# Fitting a nanobody to a Cellulomonas N-acetyltransferase

The binder covers a patch of the Cellulomonas rhizosphaerae N-acetyltransferase where a β-strand and its adjoining loop lie beside a helix. Every structure and every change in binding described here is computed, and none is measured.

Target sequence: MRSVLDACNESDRDESGLREMSTRFAVQDDGRPVALAGYEVWNDEVAHLGVLVVPDARGRGLALTAARTAMDHAPGLVPQWRASVENPVSAAVADRLGFVRAGGQIAIEVSRSRPARA

Starting nanobody: QVQLVESGGGVVQTGDSLMLSCTVSGHSVSKLNMGWFRQTPRKQREFVAAILPRVNISIYGNSVKGRFTVSRDNAKNMVYLRMNSLKPEDTAVYFCAVFTERDDLSVNPRRYTYWGQGTQVTVSS

Predicted starting complex, target first:
């Protein structure tokens, strides 16, 4: 079985940020990797969380389970979650975990050879 | 009230496999949140793996993922830790532990209310 990272598309992997995280936990269902969660410490104060669930295991609460486990490992840090506005499921998971919305950002893609498309 | 006894530890060589067992008395493993931890003499207990009650959803620490598997046998009232591709860094006393609150996975040893006495695993280079 390939890893959770390999089972997800590149957009989901990039949004999760998990590739760069040194602290990660793998969730399995009957021996099959189904979710990955972790965090990276920012400014010695923040646990920036990443969570990823393979497509065919979504809708089963695994993101909540994995995220709680990662947060439980970082008990002195302020947990931080980022969700794309195009990913309302991620935002809903954060709400169920007790995160409050603290801000937002707009990413603008700029191309030197052609204007960015949305 | 809940008693846990680990078994299956021993001395093995790098690359070997080993299976630890946790025998549970006083409660059904099908309803327990179960975890495995390990400890070396100079370090805090390290989370190894945990498994939810009633289903085979499990979680693993990064140092053991892909090599270790936790499982449950409800008929025998036992939990297992299969350890493959063992390394000297896996040398530790291994503990099984449980808690009885709502179904949850936890990497935090402070959540676990009942602990076994531990079984030594030594991996020679």
């Amino acid at each position: 079985m390939r890893s959770v990272l390999d089972a997800c598309n590149e957009s989901d992997r990039d949004e999760s940020g998990l590739r760069e995280m040194s602290t990660r936990f793998a969730v399995q269902d009957d021996g099959r990797p189904v979710a990955l969660a972790g965090y990276e410490v920012w400014n010695d104060e923040v646990a920036h969380l990443g969570v990823l669930v393979v497509p065919d295991a979504r809708g089963r609460g695994l993101a909540l389970t994995a995220a709680r486990t990662a947060m439980d490992h970082a008990p002195g840090l302020v947990p931080q979650w980022r969700a794309s506005v195009e990913n309302p499921v991620s935002a809903a998971v954060a709400d169920r975990l007790g995160f409050v919305r603290a801000g937002g950002q707009i990413a603008i893609e700029v191309s030197r050879s052609r204007p960015a498309r949305a | 009230q809940v008693q846990l006894v680990e078994s299956g530890g021993g001395v093995v060589q790098t690359g070997d496999s080993l299976m630890l067992s946790c025998t549970v008395s006083g409660h059904s493993v099908s309803k327990l949140n179960m975890g495995w931890f390990r400890q070396t003499p100079r370090k805090q207990r390290e989370f190894v793996a945990a498994i939810l009650p009633r289903v085979n959803i499990s979680i693993y620490g990064n140092s053991v993922k892909g090599r270790f598997t936790v499982s449950r046998d409800n008929a025998k009232n036992m939990v297992y830790l299969r350890m493959n591709s063992l390394k000297p860094e896996d040398t530790a006393v291994y503990f099984c532990a449980v808690f009885t609150e709502r179904d949850d996975l936890s990497v935090n040893p402070r959540r676990y209310t009942y602990w076994g006495q531990g079984t030594q695993v030594t991996v020679s280079s």

Numbering runs sequentially along each chain, without an antibody scheme. The binder's CDR2 loop and nearby framework follow the target from Arg24 to Asp30, while CDR3 meets the helix around Thr69 and Asp72. Each variant carries substitutions in the binder and is compared with the working design, the best so far.

## The loops and their charged neighbours

Is p.Ile57Arg + p.Ser58Asp predicted to harm or help the complex?

It is very harmful. Binder Ile57 packs against target Asp29, and Ser58 forms a backbone hydrogen bond with target Gln28. The variant has no reliable pose, so neither new charge can be singled out.

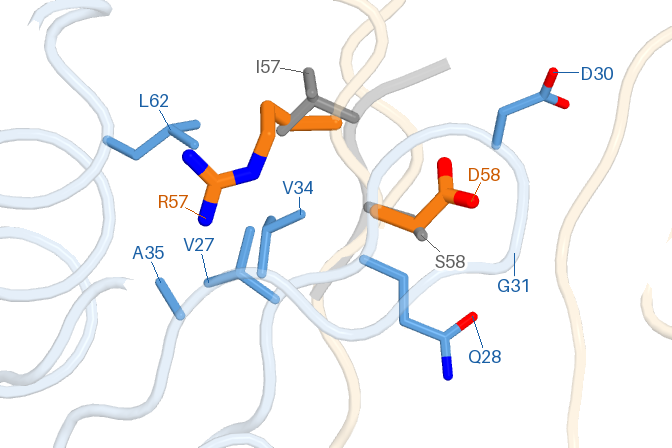
p.Ile57Arg + p.Ser58Asp overlaid on the earlier pose near target Val27, Gln28 and Asp30, with old side chains gray, new ones orange and target residues blue. The close-ups each come from a single predicted structure, whose polar contacts are dashed; only those that persist from model to model count as bonds in the text.

Does p.Asn56Lys + p.Arg111Lys leave predicted binding unchanged?

No, it goes up. Binder Lys56 keeps the backbone bond and packing with target Asp30, and trades asparagine's other hydrogen bond for a salt bridge. Lys111 forms a salt bridge with target Asp72, which arginine only grazes. Pairing opposite charges plausibly helps at either site, and both lysines enter the working design.

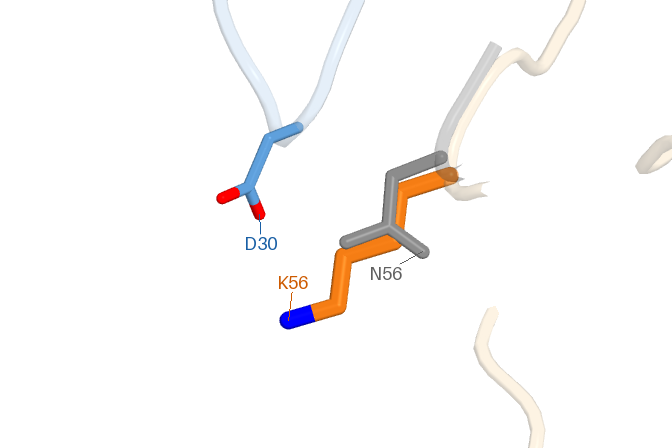
p.Asn56Lys beside target Asp30.

Should we expect p.Ser106Tyr + p.Asn108Arg to leave binding intact or change it?

Expect a large change for the worse. Both original residues skim target Asp72, and Asn108 also skims target Pro75. The bulkier replacements may crowd this spot, but no dependable pose emerges to confirm that.

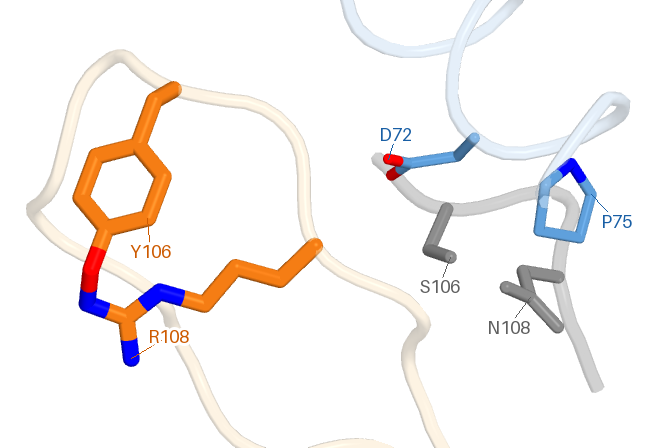
p.Ser106Tyr + p.Asn108Arg overlaid on the earlier pose near target Asp72 and Pro75.

Would you expect p.Lys56Phe + p.Asp104Asn to help the binder engage the target?

No, it should hinder engagement severely. Neutralizing binder Asp104 removes a like charge near target Asp72, but phenylalanine cannot make Lys56's salt bridge with target Asp30. That loss may dominate, though the variant's placement is too uncertain to tell.

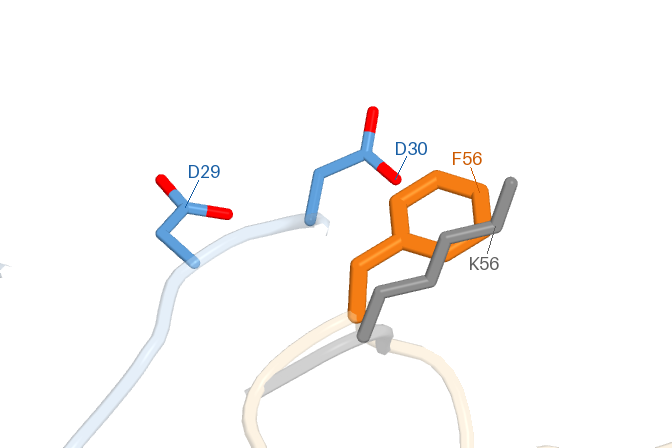
p.Lys56Phe near target Asp29 and Asp30.

## CDR3 and the helix

Would p.Asn108Thr make the binder hold the target any differently in the model?

Yes, more strongly. Binder residue 108 still touches the target only lightly, now at Asp72 and His73 instead of Asp72 and Pro75. Binder Leu105 gains packing on target Thr69, but Ile59 loses target Phe25 and Lys111 loses its salt bridge. These contacts do not readily explain the gain. Thr108 is carried forward.

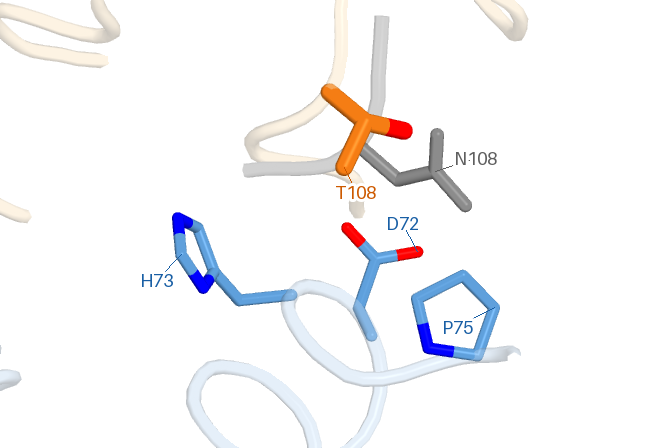
p.Asn108Thr beside target Asp72, His73 and Pro75.

Does predicted binding rise after p.Ile57Tyr + p.Leu105Asp?

No, it falls steeply, and no trustworthy pose remains. Binder Ile57 and Leu105 pack on target Asp29 and Thr69, respectively. A large ring may fit poorly at the first site, or a carboxylate may be costly to bury at the second.

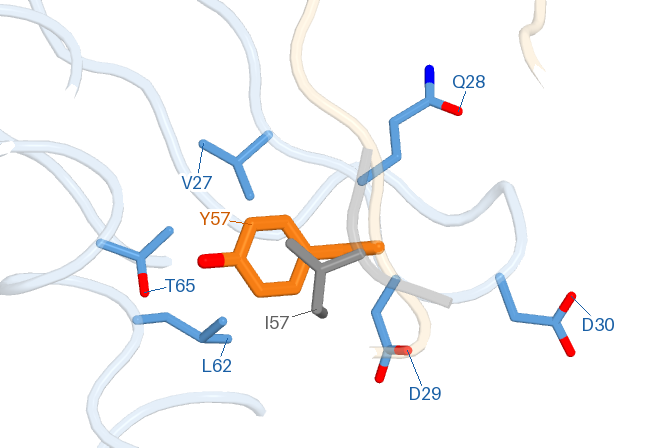
p.Ile57Tyr overlaid on the earlier pose near target Val27, Asp29 and Leu62.

Is p.Leu105Ile + p.Ser106Gly harmful or helpful to the modelled complex?

It is helpful. Binder Ile105 packs on target Thr65 as well as Thr69. Gly106 gives up the hydrogen bond that serine makes to target Asp72 in the working design, while Lys111 packs on that aspartate and regains its salt bridge. Branching at 105 or extra backbone freedom at 106 may seat the loop better. Both are kept.

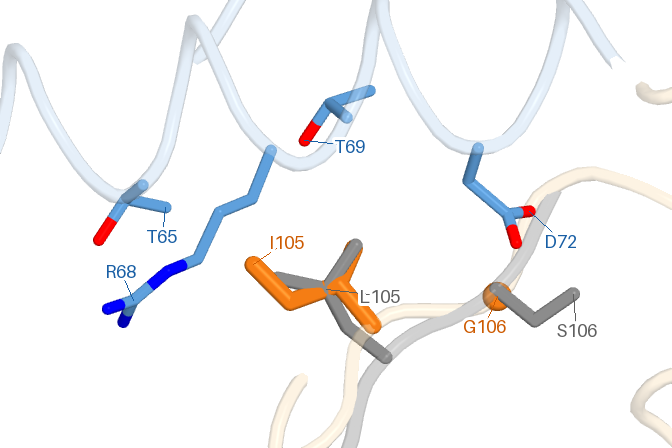
p.Leu105Ile + p.Ser106Gly beside target Thr65, Arg68, Thr69 and Asp72.

## CDR2 and the strand

Does p.Ile57Val + p.Ser58Tyr leave computed binding unchanged?

No, it drops sharply. The substitutions shorten the side chain that rests on target Asp29 and enlarge the residue whose backbone pairs with target Gln28. With no convincing pose, the fate of either contact is unknown.

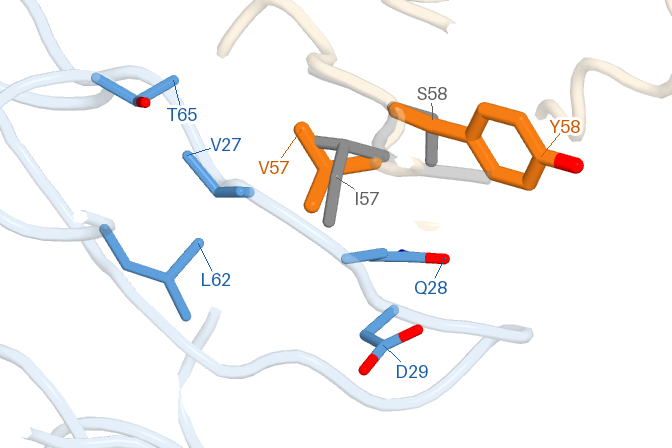
p.Ile57Val + p.Ser58Tyr near target Val27, Gln28 and Asp29.

Should we expect p.Ile57Val + p.Gly106Gln to preserve binding or alter it?

Expect it to be much worse. Binder Val57 packs on target Val27, Gln28 and Leu62 in place of Asp29, and Gln106 makes no lasting contact where glycine brushes target Asp72. Binder Lys56 loses its packing and salt bridge with target Asp30, and Lys65 leaves target Ala26. This suggests a shift along the strand that the new packing cannot repay.

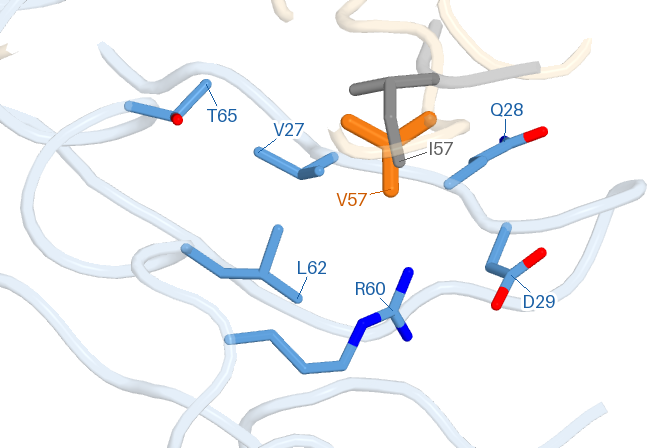
p.Ile57Val among target Val27, Gln28, Asp29 and Leu62.

Would you expect p.Lys56Asn + p.Ile59Val to aid engagement?

No, it should hinder it greatly. Binder Asn56 retains the backbone bond and packing with target Asp30 but has no salt bridge. Val59 meets target Phe25 and Thr69, just as isoleucine does. The missing charge pair is the visible difference, although the smaller valine may also fill its space less well.

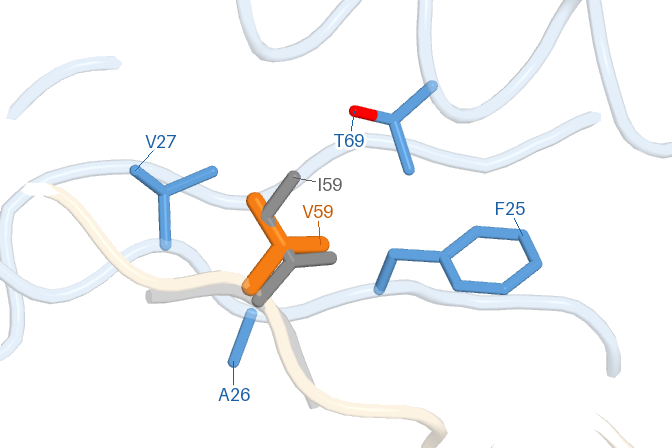
p.Ile59Val near target Phe25, Val27 and Thr69.

## Asp72, the helix and the strand edge

Would p.Lys111Asn leave the binder holding the target any differently in the model?

Yes, far more weakly, with no credible pose. Binder Lys111 packs on target Asp72 and pairs with its charge, whereas asparagine is shorter and neutral. Reach and charge probably both matter, though the salt bridge may not be the whole story, since p.Asn108Thr fares better despite losing it.

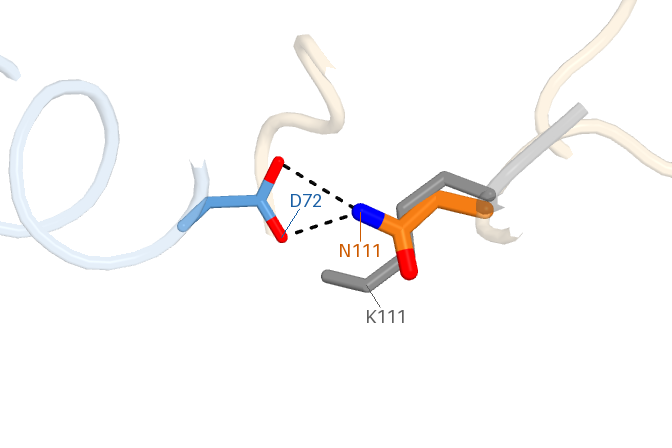
p.Lys111Asn beside target Asp72.

Does computed binding rise after p.Gly106Arg + p.Val107Ile?

No, it falls a long way. Binder Gly106 only grazes target Asp72, but Val107 nestles among target Phe25, Thr69, Asp72 and His73, with a backbone hydrogen bond to Asp72. Added bulk at either position could disturb that fit, and the variant cannot be placed reliably.

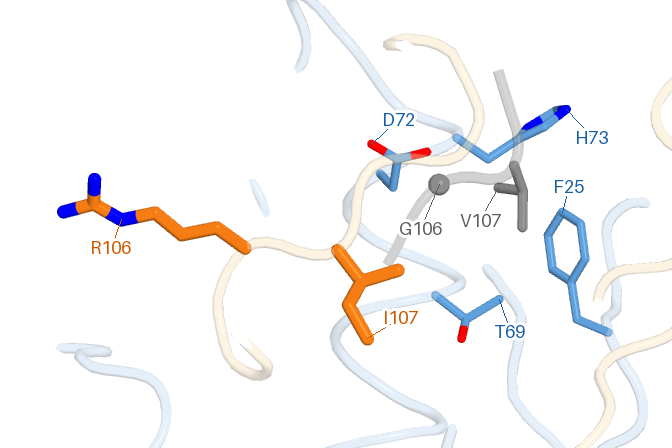
p.Gly106Arg + p.Val107Ile overlaid on the earlier pose near target Phe25, Thr69, Asp72 and His73.

Is p.Ile57Val alone predicted to be harmful or helpful?

It is very harmful. Binder residue 57 moves from target Asp29 to Val27 and Gln28, and its neighbour Lys56 loses its backbone bond, packing and salt bridge with target Asp30. Isoleucine's extra carbon appears to help position this end of CDR2. Valine could therefore be enough to account for the two earlier setbacks that include it.

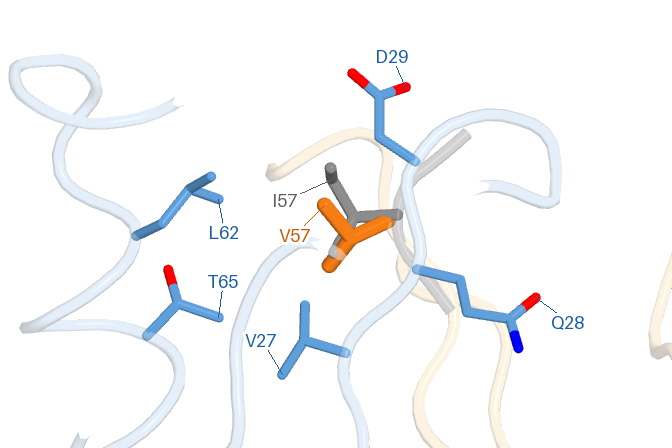
p.Ile57Val near target Val27, Gln28 and Asp29.

Does p.Ser58Asp + p.Thr108Val leave modelled binding unchanged?

No, it goes far down, and the pose is unresolved. In the current working design, binder Thr108 packs on target His73 and hydrogen-bonds to target Asp72 through both backbone and side chain. Valine has a similar shape but no hydroxyl. Asp58 also adds a charge at the backbone pairing with target Gln28, so either could be responsible.

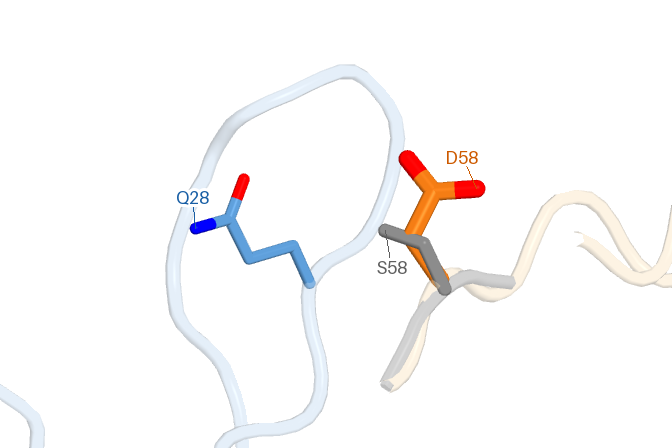
p.Ser58Asp beside target Gln28.

Should we expect p.Leu52Thr + p.Ile105Leu to leave binding intact or change it?

Expect a marked turn for the worse. Binder residue 52 loses its faint contact with target Thr65, and Leu105 only skims target Thr69, where isoleucine packs on both threonines. Binder Lys65 also withdraws from target Arg24 and Ala26. Looser packing on the helix is a plausible cause, but neither substitution is tested alone.

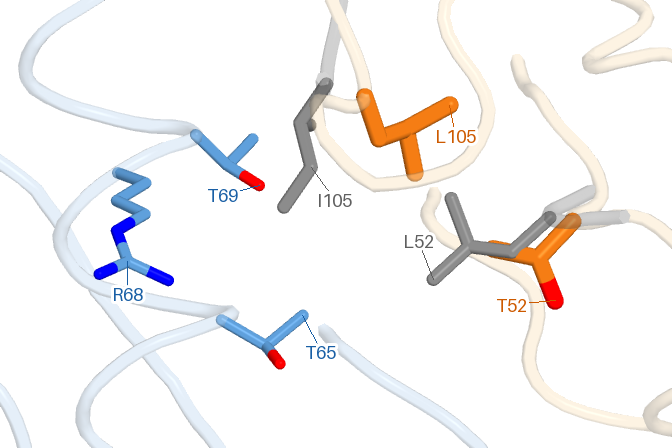
p.Leu52Thr + p.Ile105Leu near target Thr65, Arg68 and Thr69.

Would you expect p.Ile59Leu + p.Arg110Lys to improve engagement?

No, it should weaken it substantially. Binder Leu59 keeps target Thr69 but exchanges Phe25 for Val27, and Lys110 loses arginine's light touch on target Pro75. Leucine's different branching may fit less well between strand and helix, although the effect of Lys110 cannot be separated out.

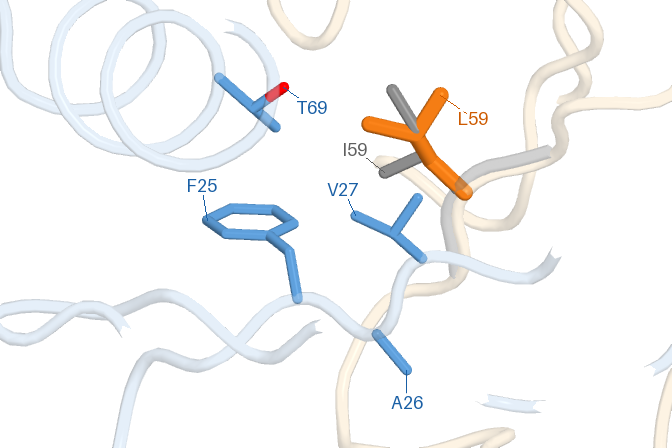
p.Ile59Leu among target Phe25, Val27 and Thr69.

## The whole interface

The best design carries p.Asn56Lys + p.Leu105Ile + p.Ser106Gly + p.Asn108Thr + p.Arg111Lys. It is predicted to bind far better than the starting nanobody, with moderate confidence in the modelled interface.

Final sequence: QVQLVESGGGVVQTGDSLMLSCTVSGHSVSKLNMGWFRQTPRKQREFVAAILPRVKISIYGNSVKGRFTVSRDNAKNMVYLRMNSLKPEDTAVYFCAVFTERDDIGVTPRKYTYWGQGTQVTVSS

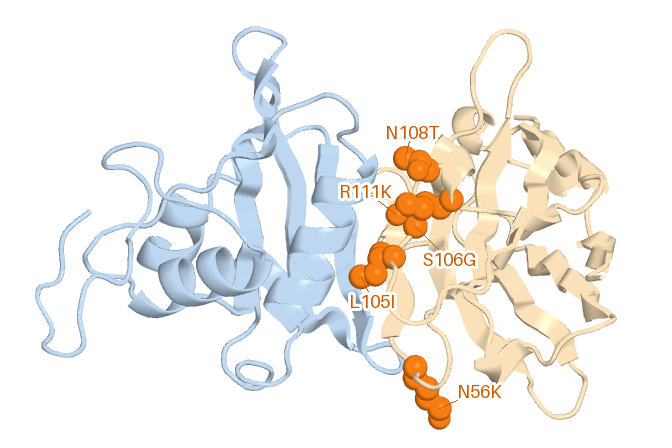
The final complex, with the target pale blue, the binder pale orange and side chains that differ from the start as orange spheres.

The predictions favor a binder that pairs its backbone with the target's strand and loop: binder Lys56, Ser58, Tyr60 and Asn62 meet target Asp30, Gln28, Ala26 and Arg24, respectively. They also favor lysines at binder positions 56 and 111, facing target Asp30 and Asp72.

For packing, they favor β-branched side chains of the right size: binder Ile57 on target Asp29, Ile59 and Val107 on target Phe25 and Thr69, and Ile105 on target Thr65 and Thr69. Binder Phe47 also covers Phe25. Beside target Asp72, the preferred residues are a small Gly106 and a hydrogen-bonding Thr108.

The clearest things to avoid are valine at binder position 57 and asparagine at 111, each strongly unfavorable alone in the predictions. Bulk at 106, replacements at 58 or 59 and loss of the charge at 56 also fare badly, though that evidence comes only from paired substitutions.